The target is a GIY-YIG nuclease family protein from Hyphomicrobiales.

Target sequence: MARLNNGDDGADGRPSAPYLRLAYVRGQTMKHSGLTGPFPLTFEGIEDAVKGGSPGVYALGSKDLQGRFAIMSLGRSDADIKERLRECIGAGTHFKFDYFQSEREAFERECELFHDIRPPGNFVHPGRPKGTTLRCPRCRIFGQQP

Starting minibinder: SEEEEIQRKVSAIAVRVATEMAARYPIERPVRRDVTVTIEVEGRPVPVELTVTLAPAGPDPDLVKVNYRYRILPAGELQ

Modelled complex:
Amino acid sequence: MARLNNGDDGADGRPSAPYLRLAYVRGQTMKHSGLTGPFPLTFEGIEDAVKGGSPGVYALGSKDLQGRFAIMSLGRSDADIKERLRECIGAGTHFKFDYFQSEREAFERECELFHDIRPPGNFVHPGRPKGTTLRCPRCRIFGQQP
Amino acid sequence: SEEEEIQRKVSAIAVRVATEMAARYPIERPVRRDVTVTIEVEGRPVPVELTVTLAPAGPDPDLVKVNYRYRILPAGELQ
Repeated sequence: MARLNNGDDGADGRPSAPYLRLAYVRGQTMKHSGLTGPFPLTFEGIEDAVKGGSPGVYALGSKDLQGRFAIMSLGRSDADIKERLRECIGAGTHFKFDYFQSEREAFERECELFHDIRPPGNFVHPGRPKGTTLRCPRCRIFGQQP
Repeated sequence: SEEEEIQRKVSAIAVRVATEMAARYPIERPVRRDVTVTIEVEGRPVPVELTVTLAPAGPDPDLVKVNYRYRILPAGELQ
């Protein structure tokens, strides 16, 4: 309780324990993704909404009957978010996304969303951009950091 | 590893279950579904009890929060 962060110290490898944190998840309005959308996860939806050539972060999922977005997984592209989203067709019905100016910013934002939302489809921590020593802003998975 | 394969397969099932739940109802209040499934891990059947919960993400009017947990059942509970 003293910590509002996740409790995944890596010691258990056990099932996720999201129920243990529901009380303070409400206080963590960080569940607002800040991403743009949702858009249909189709060739046409991607063509209409997304420009190529930029790093970015995305969320995949589906809408409920009221049109609210249920986030099922998160990801990023270090180079071209449009190309990455095309590869994701079939992994959900809709997506949200935003552009970032660099692979570092995209990676750090993906990490923040991963820890804040803990989507059911992300069973492993985001990987670092290739060839970098970036660290997660929320946990110590990458060695000497935090 | 065996644990990673279990986590991956359970994660995929949780996403499918959550997607079906979202497609059936507007999520205006928390909803829960319990599912018992048997997954194959390294050629062996592994029974799992999976609980999936969808709820409004209160402060964000456009978001549904999806959570799950699971428990590996002892072999004697394969009934």

Every structure and outcome here comes from computational prediction, and none has been measured in an experiment.

Q: What does Arg8Ile do to the starting binder?

A: It is computed to be strongly unfavorable, and the start remains the parent, the design to beat. Arg8, in the binder's first helix, rests against the target's Phe123. With isoleucine, no reliable complex is predicted. A long, flexible side chain can lay its stem along an aromatic ring while its charged tip stays in water, which short, branched isoleucine may be unable to imitate.

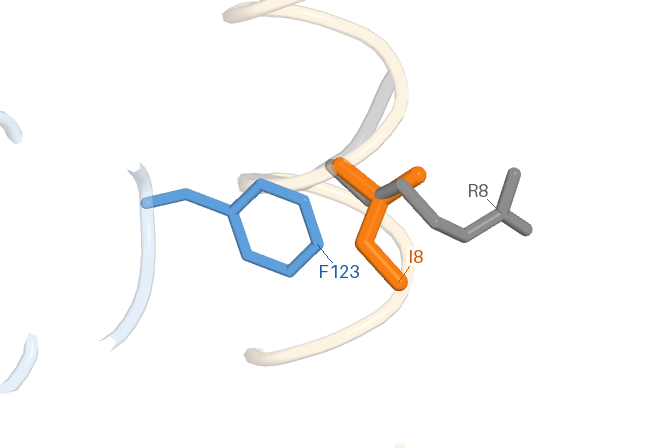
Arg8Ile is overlaid on the parent's pose near target Phe123, with the old side chain gray, the new one orange and target residues blue. The close-ups each come from a single predicted structure, whose polar contacts are dashed; only those that persist from model to model count as bonds in the text.

Q: How does Tyr25His + Pro59Gly fare?

A: The pair is computed to be favorable and becomes the parent. Both positions lie in binder loops. Tyr25 only grazes the target's Asp64 and Leu65, whereas His25 makes a backbone-to-backbone hydrogen bond with Leu65. Pro59 packs against the target's Thr29, while the more flexible Gly59 just brushes Met30 and His32. The binder also shifts on the target. A better seating of the loops may explain the gain, but neither replacement can be credited alone.

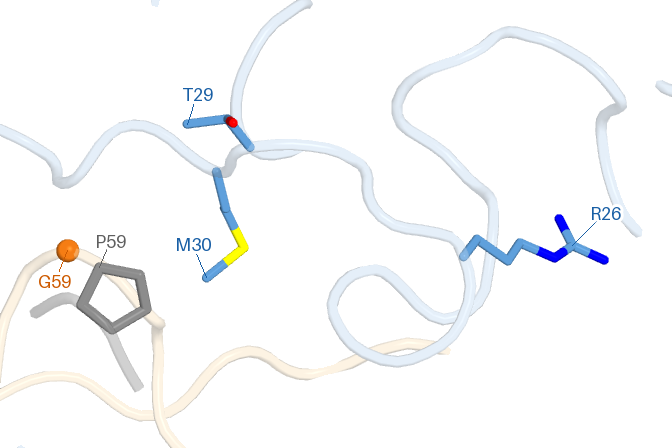
Pro59Gly is shown with target Arg26, Thr29 and Met30.

Q: What comes of Gln7Tyr + Pro26Asp + Gly59Pro + Lys65Glu?

A: The combination is computed to be very unfavorable, so the parent stays. In the parent, helical Gln7 touches the target's Arg3, Pro26 lies against the target's Leu65 and Gln66, and Gly59 makes only light contact. Lys65, in the binder's third strand, hydrogen-bonds to the backbone of the target's Ile117. The candidate has no dependable pose. Reversing the charge at position 65 could cost that bond, but any of the replacements might contribute.

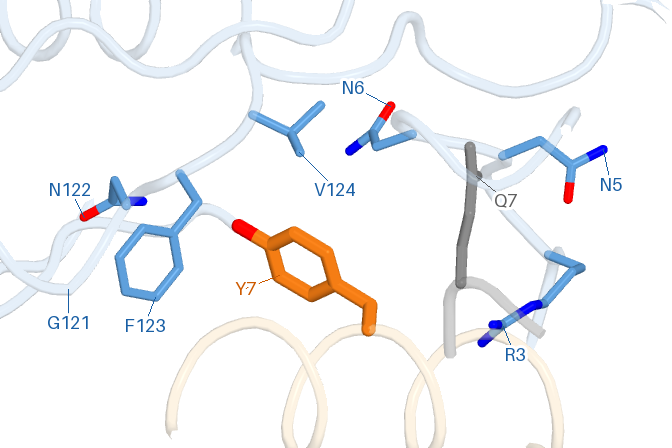
Gln7Tyr is shown with target residues including Arg3, Asn122 and Phe123.

Q: And Arg8Glu + Ala22Pro + Tyr68Lys + Tyr70Val?

A: This set is also computed to be strongly unfavorable and is dropped. The parent's Arg8 meets target Phe123, and its Ala22 packs on target Asp64 while bonding to the backbone of Leu65. On the binder's third strand, Tyr68 covers target Pro120 and Tyr70 skims Gly13. No convincing complex emerges. Proline could distort the helix at position 22, and lysine gives up an aromatic face well suited to a proline ring, though neither suspicion is tested separately.

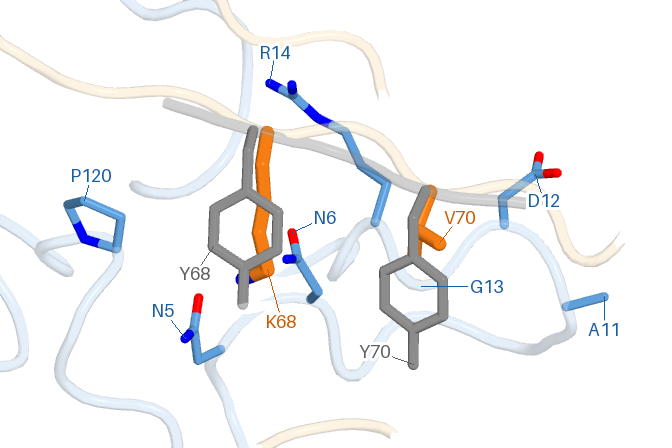
Tyr68Lys + Tyr70Val is overlaid on the parent's pose near target Asp12, Gly13, Arg14 and Pro120.

Q: Where does Ala18Val + Lys65Glu lead?

A: The result is computed to be heavily unfavorable, and the parent is kept. The binder's Ala18 sits in the helix against target Met72, and its Lys65 bonds to the backbone of target Ile117. The candidate cannot be placed with confidence. Valine may crowd a spot that fits a methyl group, and glutamate cannot donate a hydrogen bond as lysine does. Lys65Glu has now appeared in two losing candidates, but never alone.

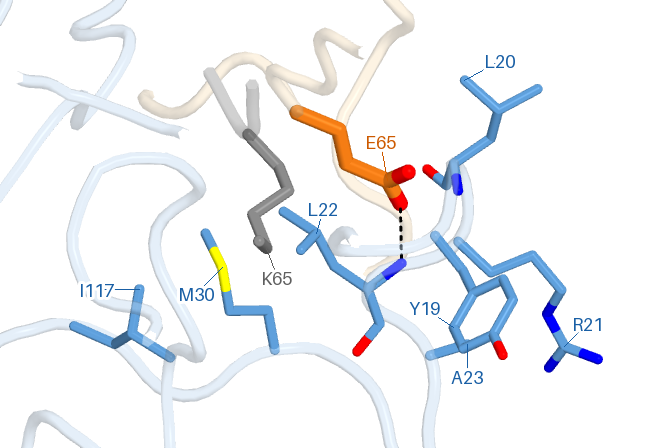
Lys65Glu is shown with target residues including Tyr19, Arg21, Met30 and Ile117.

Q: What happens with Glu3Asn + Ala22Lys + Pro26Trp + Glu28Pro?

A: Together they are computed to be very unfavorable, and none is kept. The binder's Glu3 has no lasting target contact. Its Ala22, Pro26 and Glu28, however, line the target's stretch from Asp64 to Gln66, with Glu28 hydrogen-bonding to Gln66. The prediction no longer settles on a complex. Added bulk at positions 22 and 26 and a stiffer backbone at 28 could each disturb this close fit.

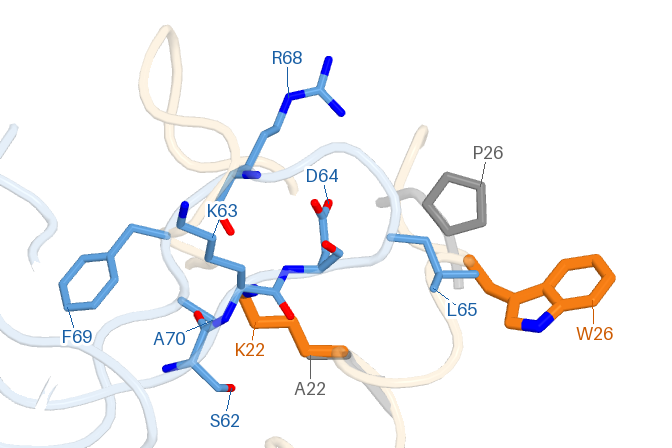
Ala22Lys + Pro26Trp is overlaid on the parent's pose near target residues including Asp64, Leu65 and Arg68.

Q: What is the effect of Ile27Ala + Asp62Ser?

A: It is computed to be strongly unfavorable, leaving the parent in place. The binder's Ile27 packs on target Asp64 and bonds to it through its own backbone, while Asp62 pairs backbone to backbone with target Phe69. The candidate lacks a trustworthy pose. Alanine and serine could in principle make the same backbone bonds, so the original side chains may matter for packing or for shaping their loops.

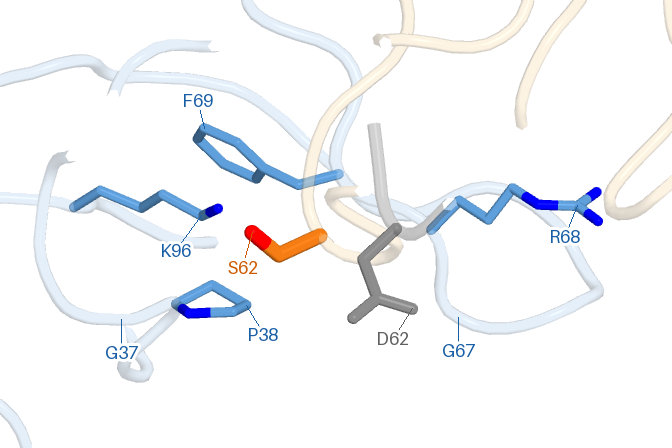
Asp62Ser is overlaid on the parent's pose near target residues including Arg68, Phe69 and Lys96.

Q: How about Glu28Phe + Lys65Arg + Tyr70Arg + Arg71Met?

A: This candidate is computed to be sharply unfavorable and is set aside. In the parent, Glu28 bonds to target Gln66, Lys65 bonds to target Ile117, Tyr70 hardly reaches the target and Arg71 makes no steady contact. No reliable complex is found after the replacements. Phenylalanine cannot supply glutamate's side-chain hydrogen bond, and arginine keeps lysine's charge with a different shape, but the cause remains unresolved.

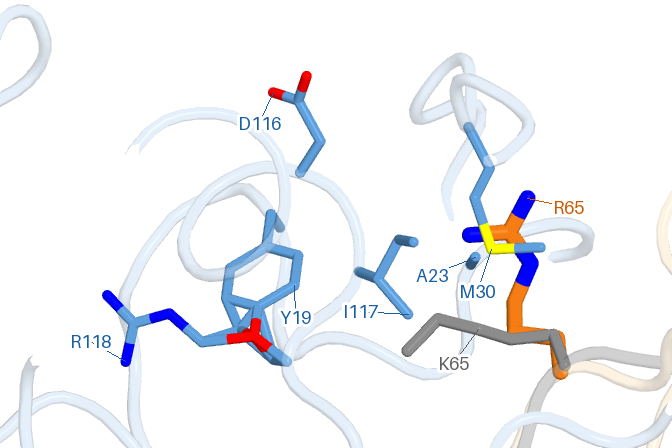
Lys65Arg is overlaid on the parent's pose near target residues including Asp116, Ile117 and Arg118.

Q: What does Arg71Asn do by itself?

A: It is computed to be unfavorable, though less severely, and Arg71 stays. Neither residue at this position in the binder's third strand holds a steady target contact, yet the pose moves. The contacts do not explain the loss. Asparagine's weaker preference for strands is one possibility.

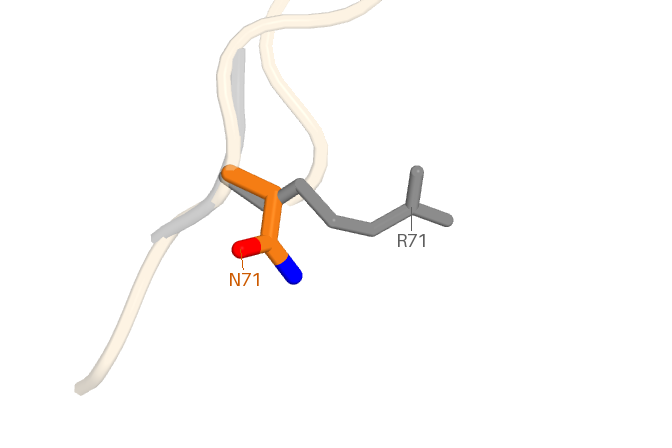
Arg71Asn is shown with the old binder laid onto the new pose and no target residue near enough to draw.

Q: And Asp62Leu alone?

A: The replacement is computed to be strongly unfavorable and is discarded. The binder's Asp62 makes its backbone bond to target Phe69 just before the third strand begins, and with leucine no credible pose remains. Aspartate often stabilizes turns, so it may hold this backbone in position for pairing. That would also fit the earlier loss involving serine.

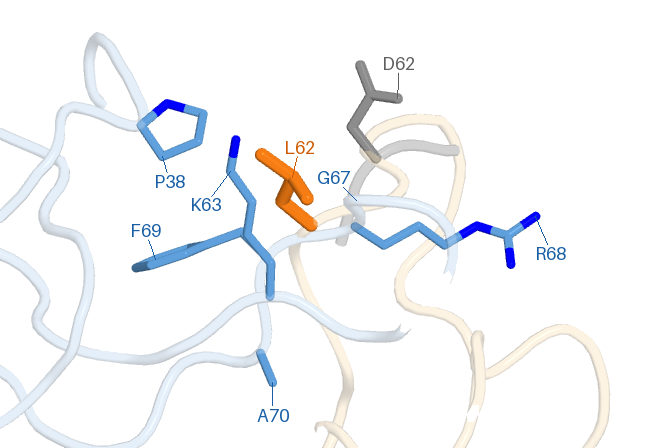
Asp62Leu is overlaid on the parent's pose near target residues including Arg68, Phe69 and Ala70.

Q: What follows from Leu63Glu?

A: A large change follows, computed to be favorable, and this candidate becomes the parent. Leu63, in the binder's third strand, packs on the target's Phe69 and Ile71. Glu63 forms a salt bridge with target Lys96 and hydrogen-bonds to both the side chain and the backbone of Ser33.

The pose shifts as well. The binder's Ala57 and Gly58 gain contact with target His32, and its Val64 gains a backbone bond to target Ile71. The carboxylate appears to satisfy polar partners that leucine cannot use, and the pairing between binder and target strands extends with it.

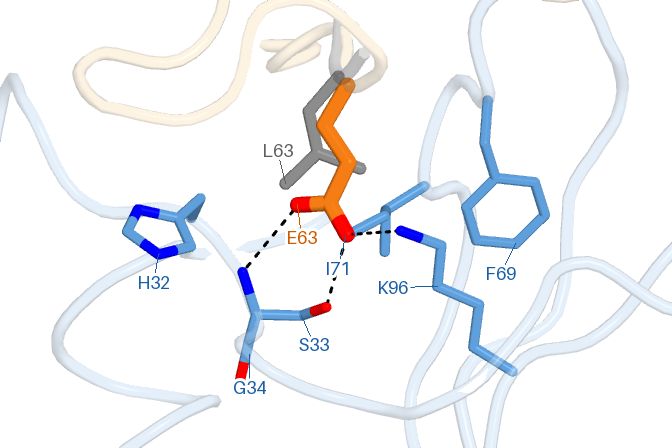
Leu63Glu is shown with target His32, Ser33, Gly34, Phe69, Ile71 and Lys96.

Q: How does Gly59Pro + Glu63Arg + Asn67Arg + Arg71Tyr compare?

A: It is computed to be far less favorable, so the parent stands. The binder's Gly59 and Asn67 touch the target only lightly and Arg71 has no steady contact, while Glu63 engages target Ser33 and Lys96. The candidate yields no dependable complex. Arginine at position 63 would put a positive charge beside that lysine in place of the salt bridge, making it the likeliest cause, although it is not isolated.

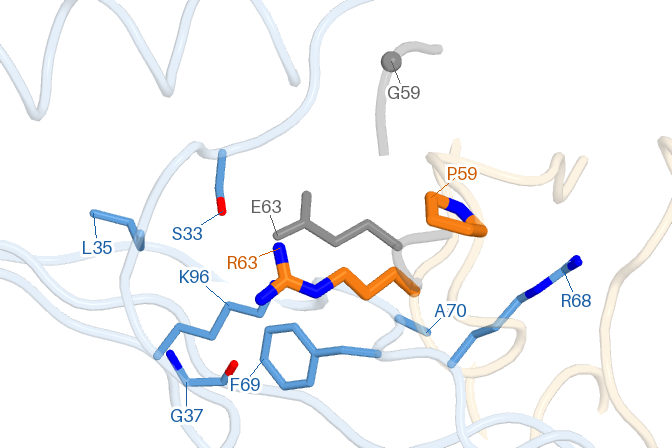
Glu63Arg + Gly59Pro is overlaid on the parent's pose near target residues including Ser33, Phe69 and Lys96.

Q: What about Gln7Met + Arg8Glu + Pro26Ala + Gly58Pro?

A: These replacements are computed to be favorable, and all pass into the new parent. Met7 packs on target Phe123, which Gln7 by now only grazes, and Glu8 keeps the contact that Arg8 makes with that ring. Ala26 retains target Gln66 but gives up Leu65. Pro58 loses glycine's backbone bond to target Met30, keeps the one to His32 and adds packing on Lys31. Elsewhere, the binder's Arg69 loses touch with target Leu4.

The new nonpolar packing may outweigh the losses, though the credit cannot be divided. Position 8 evidently needs no positive charge in this setting, and Arg8Glu shows that a member of a losing set can still belong in a better design.

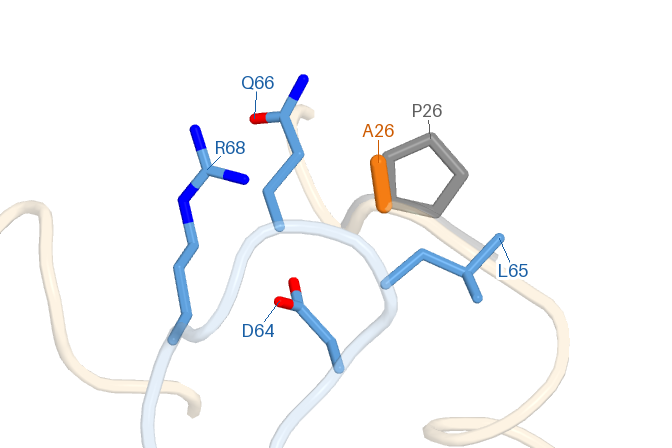
Pro26Ala is shown with target Asp64, Leu65, Gln66 and Arg68.

Q: What does Pro61Lys change?

A: It is computed to be about neutral and is not adopted. Proline and lysine at this binder loop position both hydrogen-bond to target Arg68 through their backbone, which probably explains why the side chain matters little.

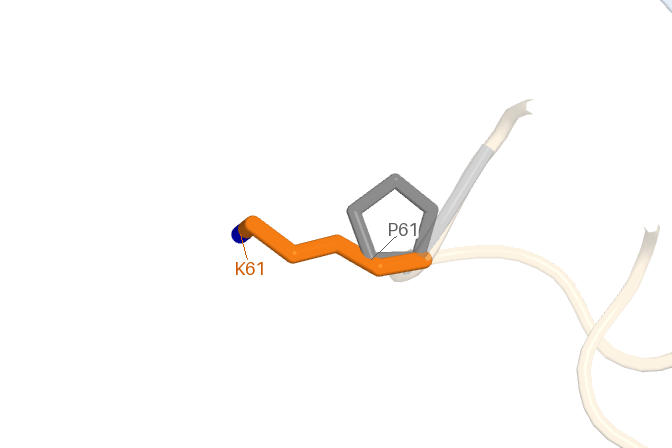
Pro61Lys is shown with the old binder laid onto the new pose and no target residue near enough to draw.

Q: And Glu4Gln?

A: The computed outcome is essentially unchanged, and the parent keeps Glu4. Either residue, near the start of the binder's helix, only skims target Phe123, so the charge seems to count for little here.

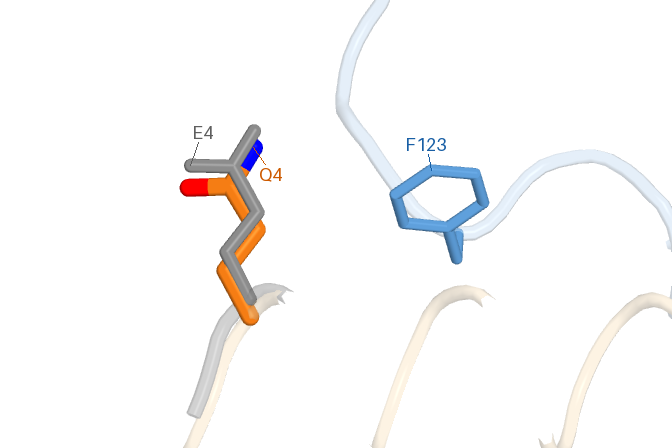
Glu4Gln is shown with target Phe123.

Q: What results from Ala18Lys + His25Leu?

A: The pair is computed to be strongly unfavorable and is left behind. In the parent, Ala18 fits against target Met72 and His25 pairs with the backbone of target Leu65. The candidate has no reliable pose. Lysine, like valine before it, may be too large for position 18, but leucine could also reshape the loop at position 25.

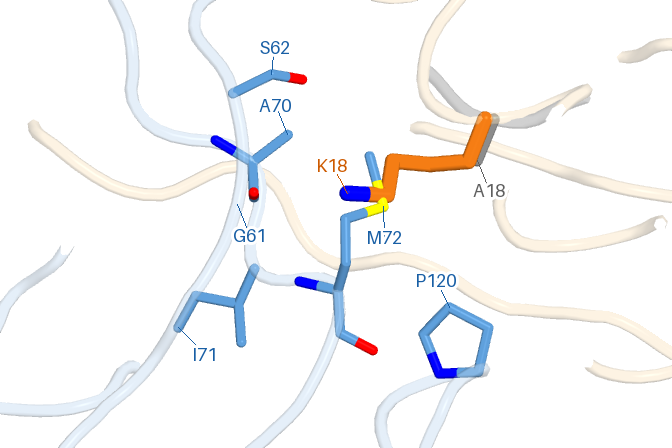
Ala18Lys is overlaid on the parent's pose near target residues including Ile71, Met72 and Pro120.

The best design overall carries Gln7Met + Arg8Glu + Tyr25His + Pro26Ala + Gly58Pro + Pro59Gly + Leu63Glu. It is computed to be far more favorable than the start, with a confidently predicted interface.

Final sequence: SEEEEIMEKVSAIAVRVATEMAARHAIERPVRRDVTVTIEVEGRPVPVELTVTLAPAPGDPDEVKVNYRYRILPAGELQ

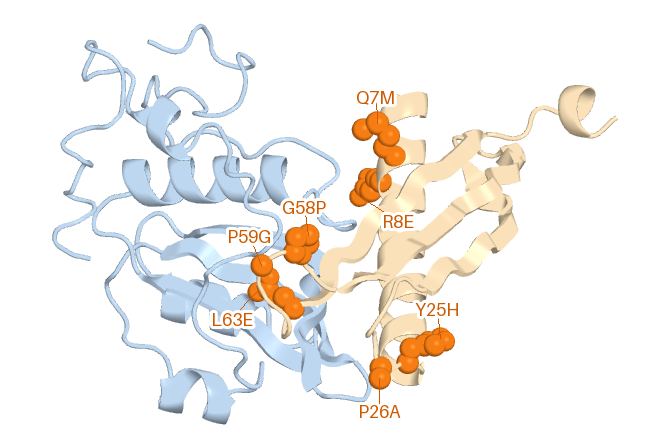
The final complex shows the target in pale blue, the binder in pale orange and the side chains that differ from the start as orange spheres.

What does this target want from a binder? The predictions favor, most clearly, glutamate at binder position 63, facing the target's Ser33 and Lys96. Around it they favor backbone pairing from Asp62 and Val64 to the target strand carrying Phe69 and Ile71. Further along the binder strand, the best design keeps Lys65 as a hydrogen-bond donor to target Ile117, nonpolar Val66 against target Met72 and Pro120, and aromatic Tyr68 against Pro120.

On the binder's helix, the predictions favor unbranched side chains such as Met7 and Glu8 against target Phe123, Ser11 bonding to the backbone of Pro120, and compact Val15 and Ala18 against Met72. The binder's Ala22 and its loop from His25 to Ile27 fit closely along target Asp64 to Gln66, while Pro58 meets target Lys31 and His32. Binder positions 4 and 61 tolerate the replacements tried.

The predictions argue directly against isoleucine at binder position 8, leucine at 62 and asparagine at 71. With less certainty, because the evidence comes from combinations, they also discourage larger residues at 18 and 22, a positive charge at 63 and a negative one at 65.